The target is Toxin, a protein from Gammaproteobacteria, and the sequence shown may be only one domain of it. Everything below, structures and outcomes alike, is computed; no binding has been measured in an assay.

Target sequence: MEGDGNDQLIAASFSKFSLLNGNTGNDIIILGGYQNHFKGGNGIDSFLINNNVIDCYIDDISQEDNIVLGDIDWNKLWFERSGYDLKISHIRFPQNTGEQATFEHIGSTTFTDYFNGNQAKIVYRND

Starting binder, a minibinder of 63 residues: PSPLSPKDFAILARSALAEKSRPLAAVLNAYVKDDPELFEEVVKQLPEEDREEFREIIKELQQ

This is the structural model for those sequences.
Amino acid sequence: MEGDGNDQLIAASFSKFSLLNGNTGNDIIILGGYQNHFKGGNGIDSFLINNNVIDCYIDDISQEDNIVLGDIDWNKLWFERSGYDLKISHIRFPQNTGEQATFEHIGSTTFTDYFNGNQAKIVYRND
Amino acid sequence: PSPLSPKDFAILARSALAEKSRPLAAVLNAYVKDDPELFEEVVKQLPEEDREEFREIIKELQQ
């Protein structure tokens, strides 16, 4: 029964070098951490990019899936291409200008083969 | 990684139009507002039925 259900998979912000798999079902996968690889598995899955993502990879994005831009302001993210992959980058640090007086950090999320027939819908969560 | 081609932008523009996402359109506007040659090339990559809607959304965001 577990494999048939819709799951919510949350990567902690300090997770790293892990593979996280939603398996079967229509899953909500909340991305995060450093050098993590995610798979939605079978079904229609949603990958939520939040401010905690540092450097993550979705290995099996498909056109039925959703890429959800979380609470990241539109003026703090951008798109790039690497081969057939889509790379979505964002400013994760800092939340306030006073706290950023020293530096800024960039997070990135790579969707493997997005431009090779795997053009998932890109949506903005805050509506 | 490299900048998106006009064809790549058109894929994202179609997503923004289909999902009626003003924030995604605003991201795309950041690329084209100071690059009219890129903007026109993206429009050419769009299906004919989407071109006017994309022009309207970008025009509105630049006001």

The first step makes the edit P23R, at the start of the binder's second helix. With P23R in place, the binder is predicted to outperform the starting design. The original P23 does one thing at the interface: it rests against the target's Y124. R23 keeps that contact and adds the target's W74. Its side chain also hydrogen-bonds to the backbone of the target's R125 and N126 and forms a salt bridge with the target's D127. A likely reason for the gain is polarity: proline's side chain can offer only nonpolar contact here, while arginine can also pair with the polar groups around it. P23R is carried forward, and the binder with R23 becomes the baseline.

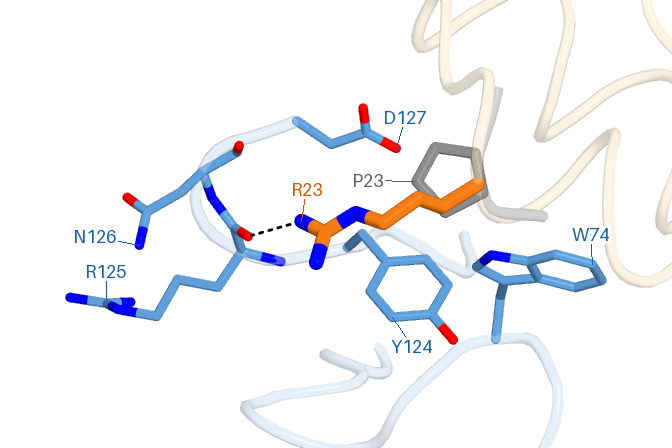
Close-up of P23R, with the old side chain in gray, the new one in orange and the target's W74, Y124, R125, N126 and D127 in blue. Each close-up shows one of several predicted models, with close polar atoms joined by dashes; the text goes by what most predictions agree on, which may be fewer bonds.

The next step moves to the loop that leads into the first helix, with the edit L4R. Flagging L4R: probably much looser than the baseline. In the baseline, L4 lies against four target residues, F79, E80, R81 and F115, two of them aromatic. For R4 the model settles on no reliable placement, so there are no new contacts to compare. The plausible inference is that a nonpolar side chain suits this mixed but partly aromatic patch, and that a charged one gives up that greasy contact. The baseline keeps L4.

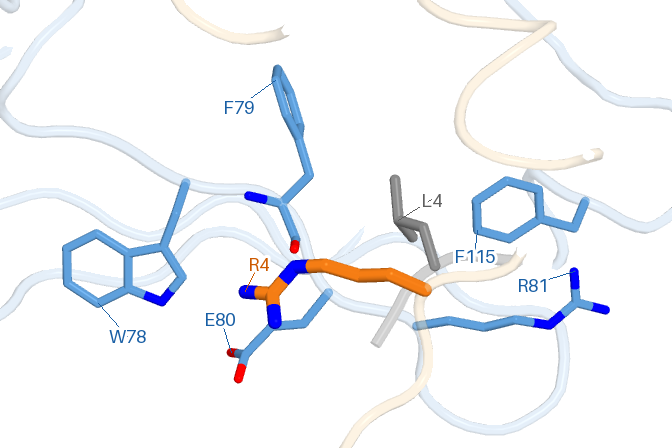
Close-up of L4R, the variant laid onto the earlier design's pose, with the target's W78, F79, E80, R81 and F115.

Now the edit is V27Y, in the second helix, one turn on from R23. If the binder is given V27Y, it will likely bind the target far better. V27 already sits among the target's W74, L77 and F79. Y27 holds all three, reaches W78 as well, and its side chain hydrogen-bonds to the backbone of F79. The change has costs elsewhere: the binder's L4 loses its contacts with the target's R81 and F115, and D8 no longer lies against R81. The overall prediction is still a large gain, perhaps because a broad aromatic ring covers more of this aromatic, greasy surface than valine can, while its hydroxyl satisfies a polar group at the edge. V27Y is carried forward, so the baseline now holds both R23 and Y27.

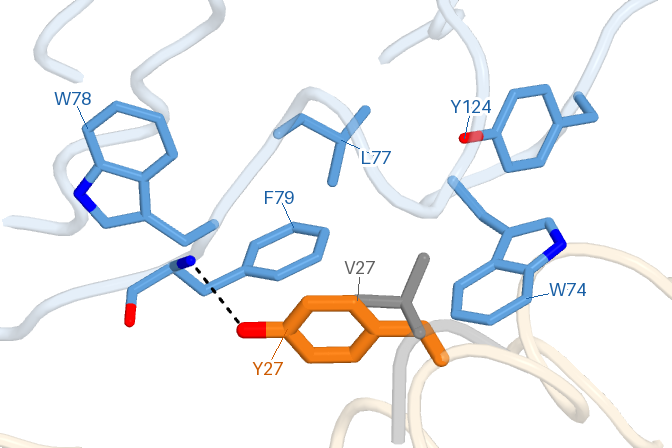
Close-up of V27Y, with the target's W74, L77, W78, F79 and Y124.

The following step returns to position 23 with R23D. With R23D in place, the binder is expected to fall far short of the baseline. In this baseline, R23 touches the target's W74, Y124 and D127, its side chain hydrogen-bonds to the backbone of R125 and forms a salt bridge with D127, and its own backbone hydrogen-bonds to D127. D23 keeps only the contacts with W74 and Y124; everything involving R125 and D127 is gone. Charge offers a simple explanation: aspartate places a negative group near the target's own negative D127, where the two should repel. R23 stays.

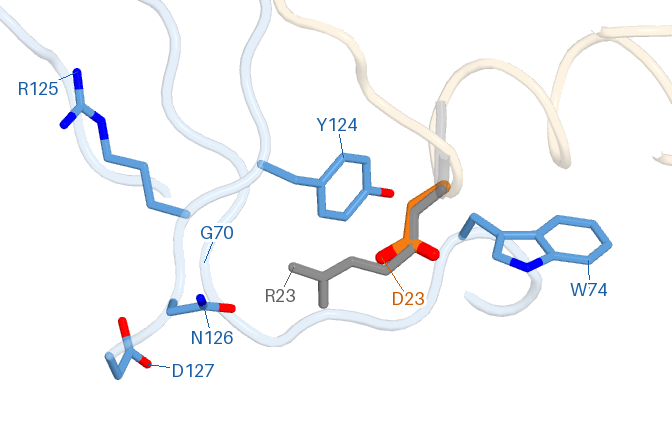
Close-up of R23D, with the target's G70, W74, Y124, R125, N126 and D127.

One residue earlier, at the very start of the second helix, comes R22K. Flagging R22K: probably indistinguishable from the baseline. R22 meets the target through its backbone, which hydrogen-bonds to D127, and K22 makes the same bond. Since the side chain is not seen making a contact in either version, swapping one long positive chain for another would be expected to change little. With no predicted gain, the baseline keeps R22.

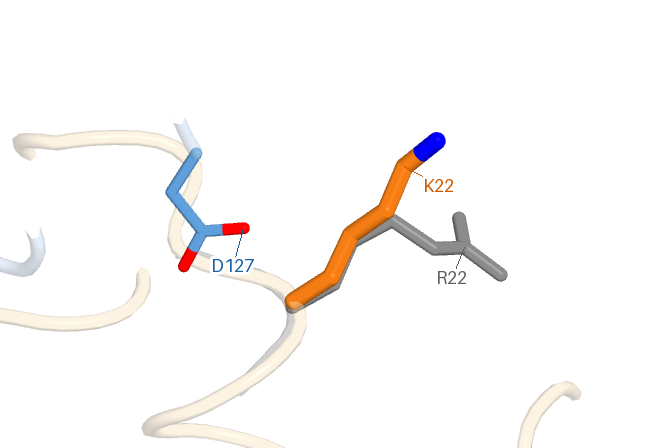
Close-up of R22K, with the target's D127.

The next edit is E19W, near the end of the first helix. If the binder is given E19W, it will likely bind the target worse. E19 forms a salt bridge with the target's K121 and rests against V123. W19 touches both residues, but only by packing, and the salt bridge is lost. One reading is that a negative charge suits the neighborhood of a lysine better than a large neutral ring does, even though the ring makes contact. E19 remains in the baseline.

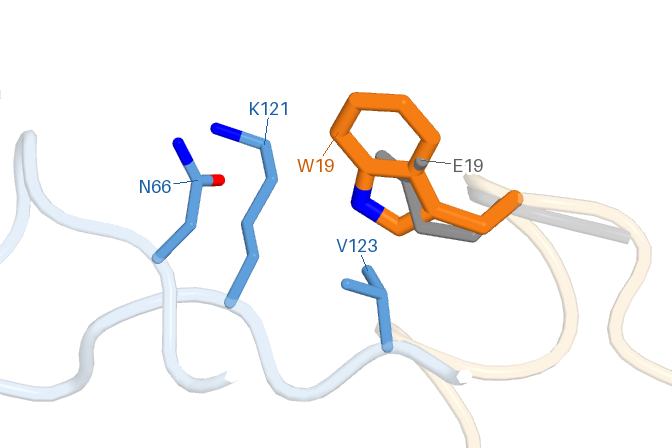
Close-up of E19W, with the target's N66, K121 and V123.

Position 23 is tried again, this time with R23Y. With R23Y in place, the binder is predicted to underperform the baseline. Y23 still lies against the target's W74, Y124 and D127, and its backbone still hydrogen-bonds to D127. What disappears is the work of the arginine side chain: the hydrogen bond to the backbone of R125 and the salt bridge with D127. The ring keeps the packing but makes no polar side-chain contact in the model, which probably accounts for the loss. The baseline still carries R23.

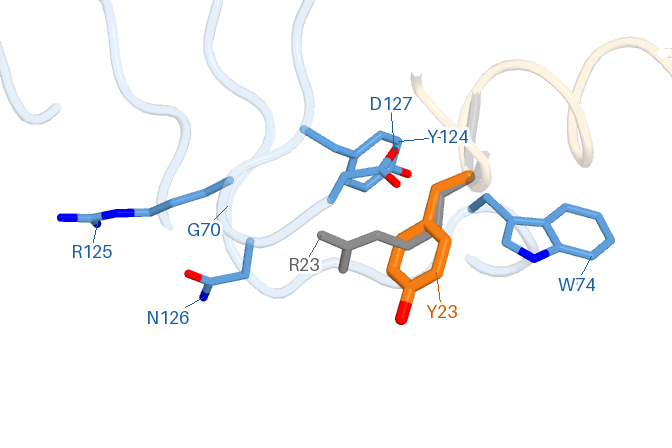
Close-up of R23Y, with the target's G70, W74, Y124, R125, N126 and D127.

A smaller polar residue goes into the same place with R23N. Flagging R23N: probably indistinguishable from the baseline. N23 keeps the contacts with the target's W74, Y124 and D127 and the backbone hydrogen bond to D127. It gives up arginine's salt bridge and its bond to the backbone of R125, but its side chain gains a hydrogen bond to D127. That suggests a full positive charge is not essential here, so long as the side chain can pair with D127 without repelling it. With nothing gained, R23 stays.

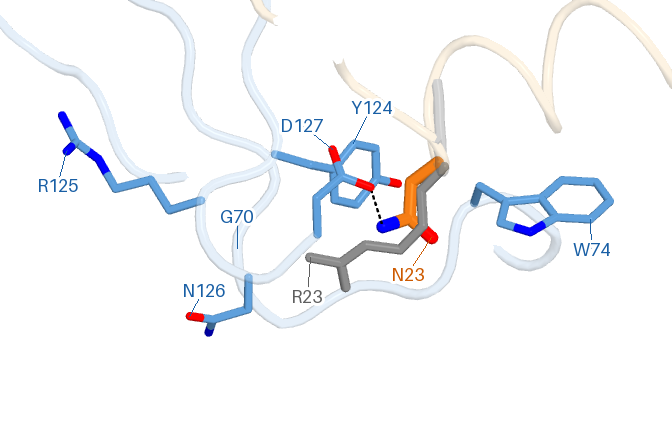
Close-up of R23N, with the target's G70, W74, Y124, R125, N126 and D127.

The step after that makes S21Y, in the short loop between the two helices. If the binder is given S21Y, it will likely bind the target far worse. S21 is small and hydrogen-bonds to the target's D127. With Y21 the model reaches no dependable arrangement, so the fate of that bond cannot be read. Size is the likeliest culprit, since a bulky ring may not fit where a serine does, but this remains a guess. The baseline keeps S21.

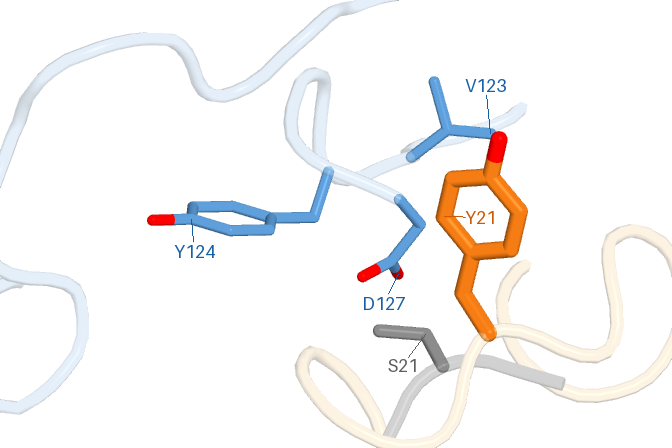
Close-up of S21Y, with the target's V123, Y124 and D127.

Position 23 then receives a purely nonpolar side chain, in R23L. With R23L in place, the binder is predicted to do worse than the baseline. L23 holds on to the target's W74, Y124 and D127 by packing, and its backbone keeps the hydrogen bond to D127. Both the salt bridge with D127 and the side-chain hydrogen bond to the backbone of R125 are missing. Leucine has no polar group with which to replace them, and that is probably what it costs. R23 remains.

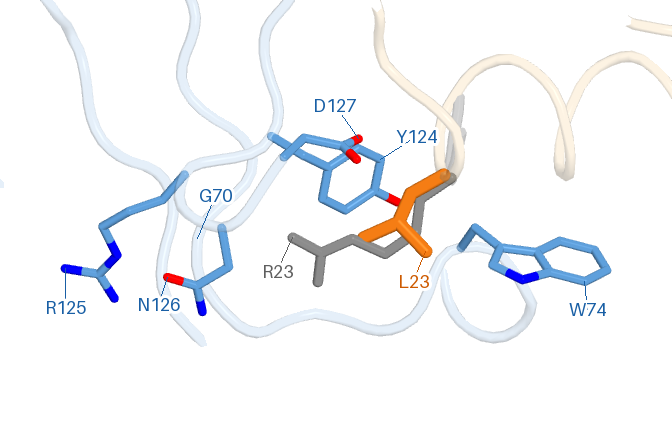
Close-up of R23L, with the target's G70, W74, Y124, R125, N126 and D127.

Back on the first helix, the edit is E19D, which shortens the side chain but preserves its charge. Flagging E19D: probably indistinguishable from the baseline. E19 has its salt bridge with the target's K121 and its contact with V123; D19 keeps only the latter. The loss of the salt bridge has no visible cost in the prediction, so that bond is unlikely to be decisive by itself. Perhaps a negative charge in the general vicinity of K121 is enough. E19 is retained.

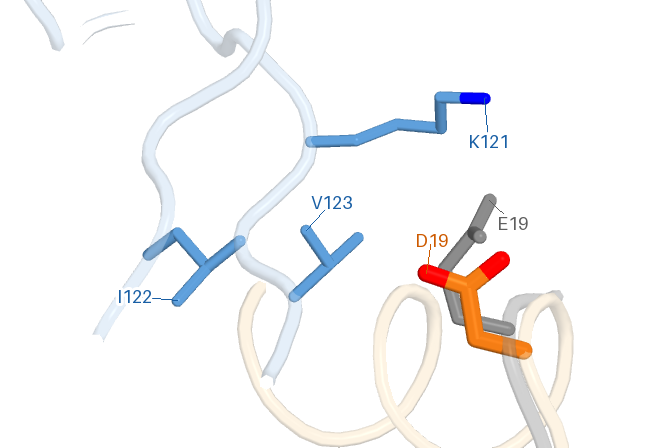
Close-up of E19D, with the target's K121, I122 and V123.

The interhelix loop is edited once more, with S21K. If the binder is given S21K, it will likely bind the target much worse. S21 hydrogen-bonds to the target's D127, and on charge alone a lysine might look welcome beside that acidic residue. Yet the model finds no trustworthy position for the variant, and the contacts offer no direct explanation. Lysine, like any long side chain, needs more room than serine, and a shortage of space would fit the result. S21 stays in the baseline.

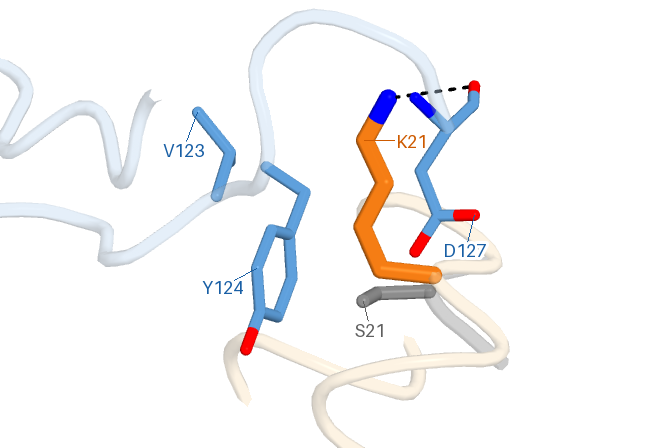
Close-up of S21K, with the target's V123, Y124 and D127.

The next edit, P1K, is at the binder's first residue. With P1K in place, the binder is expected to trail the baseline. P1 rests against the target's E80, whereas K1 makes only slight contact with it, despite the opposite charges. The neighbors shift too: S2 loses its hydrogen bonds to the backbone of the target's R81, while L4 gains a contact with R81. The loss of S2's bonds probably matters more than anything the lysine does itself. P1 is kept.

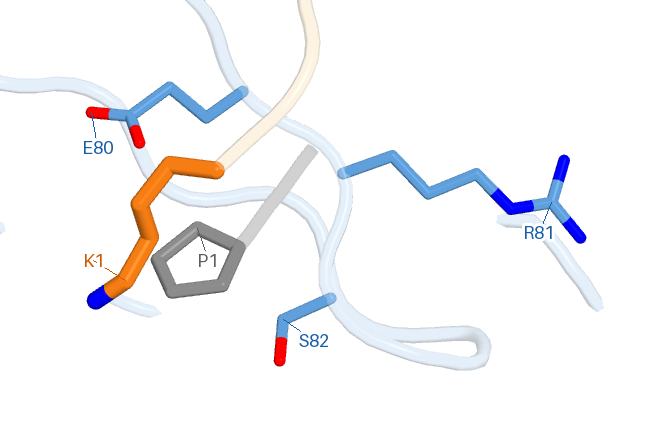
Close-up of P1K, with the target's E80, R81 and S82.

At the start of the second helix, the edit is now R22Q. Flagging R22Q: probably indistinguishable from the baseline. Q22 makes the same contact as R22, a hydrogen bond from the binder's backbone to the target's D127. Glutamine removes the positive charge altogether, and the prediction does not respond, which fits a position whose side chain has no contact of its own. The baseline keeps R22.

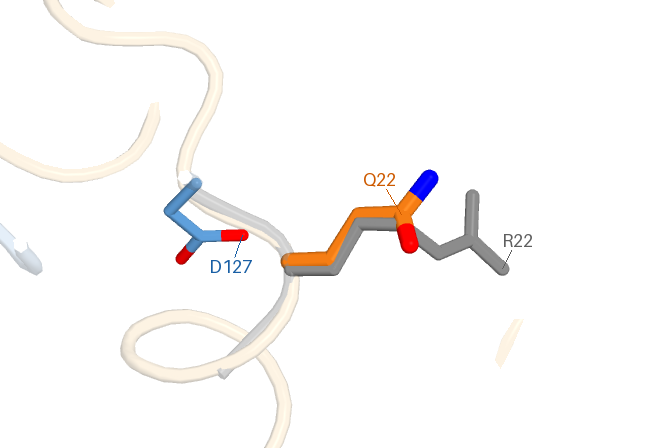
Close-up of R22Q, with the target's D127.

In the middle of the first helix, the edit is S15L. If the binder is given S15L, it will likely bind the target far worse. S15 lies against the target's I122, and its side chain hydrogen-bonds to that residue's backbone. For L15 no convincing pose emerges. Leucine is larger and cannot make a side-chain hydrogen bond, so either the lost bond or the added bulk could be to blame, and the model does not separate them. S15 stays.

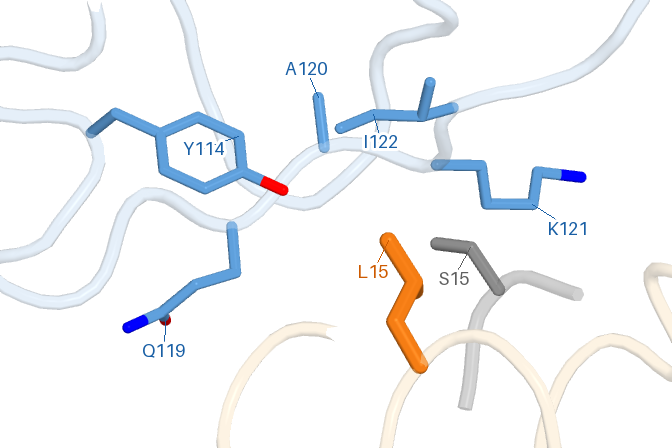
Close-up of S15L, with the target's Y114, Q119, A120, K121 and I122.

The step that follows, A10V, is also on the first helix. With A10V in place, the binder is predicted to underperform the baseline. Neither A10 nor V10 makes a lasting contact with the target, so the interface does not explain the drop. An effect within the binder itself is possible, but nothing here shows one. A10 is kept.

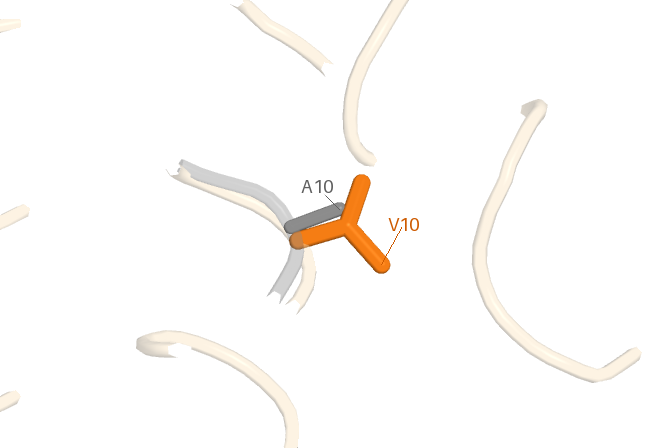
Close-up of A10V, where no target residue is close enough to be drawn.

The best design overall is therefore the starting binder with P23R/V27Y, predicted to bind far better than the start.

Final binder: PSPLSPKDFAILARSALAEKSRRLAAYLNAYVKDDPELFEEVVKQLPEEDREEFREIIKELQQ

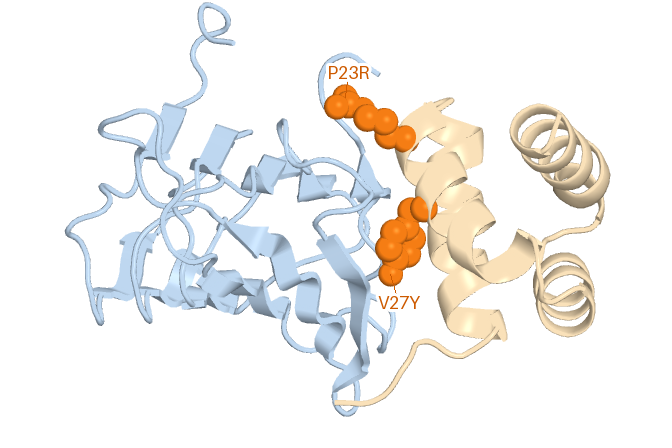
The whole final complex, target in pale blue and binder in pale orange, with the side chains that differ from the start shown as orange spheres.

What the predictions favor is a binder that joins a greasy center to polar contacts at the edges. The center is the target's W74, L77, W78 and F79. Position 27 faces it, and there the predictions favor a large aromatic side chain with a polar tip: tyrosine over valine. L4, L12 and L24 also touch F79. Of these only L4 is tested, and replacing it with a charged residue is predicted to be very costly.

The second region is the end of the target's chain, Y124 to D127. Position 23 wants a polar side chain that can pair with D127 and is not negative. Arginine and asparagine are predicted to serve about equally well, tyrosine and leucine less well, and aspartate worst. Next door, position 22 works through its backbone and tolerates arginine, lysine or glutamine. Position 21 favors a small serine; both larger replacements are predicted to fail badly, even the positively charged one.

Along the first helix, S15 should stay small and polar beside I122. Position 19 accepts either acidic residue near K121, but not tryptophan. At the binder's start, proline at position 1 is preferred to lysine, apparently because it leaves S2 bonded to the backbone of R81. D8, which forms a salt bridge with R81, and I11, which lies against Y114, F115 and Q119, look useful in the model but are untested.

The things to avoid are a negative charge beside D127, bulk at the tight serine positions, and a charge in place of L4. A10 adds a caution: a residue that touches nothing on the target can still matter to the prediction.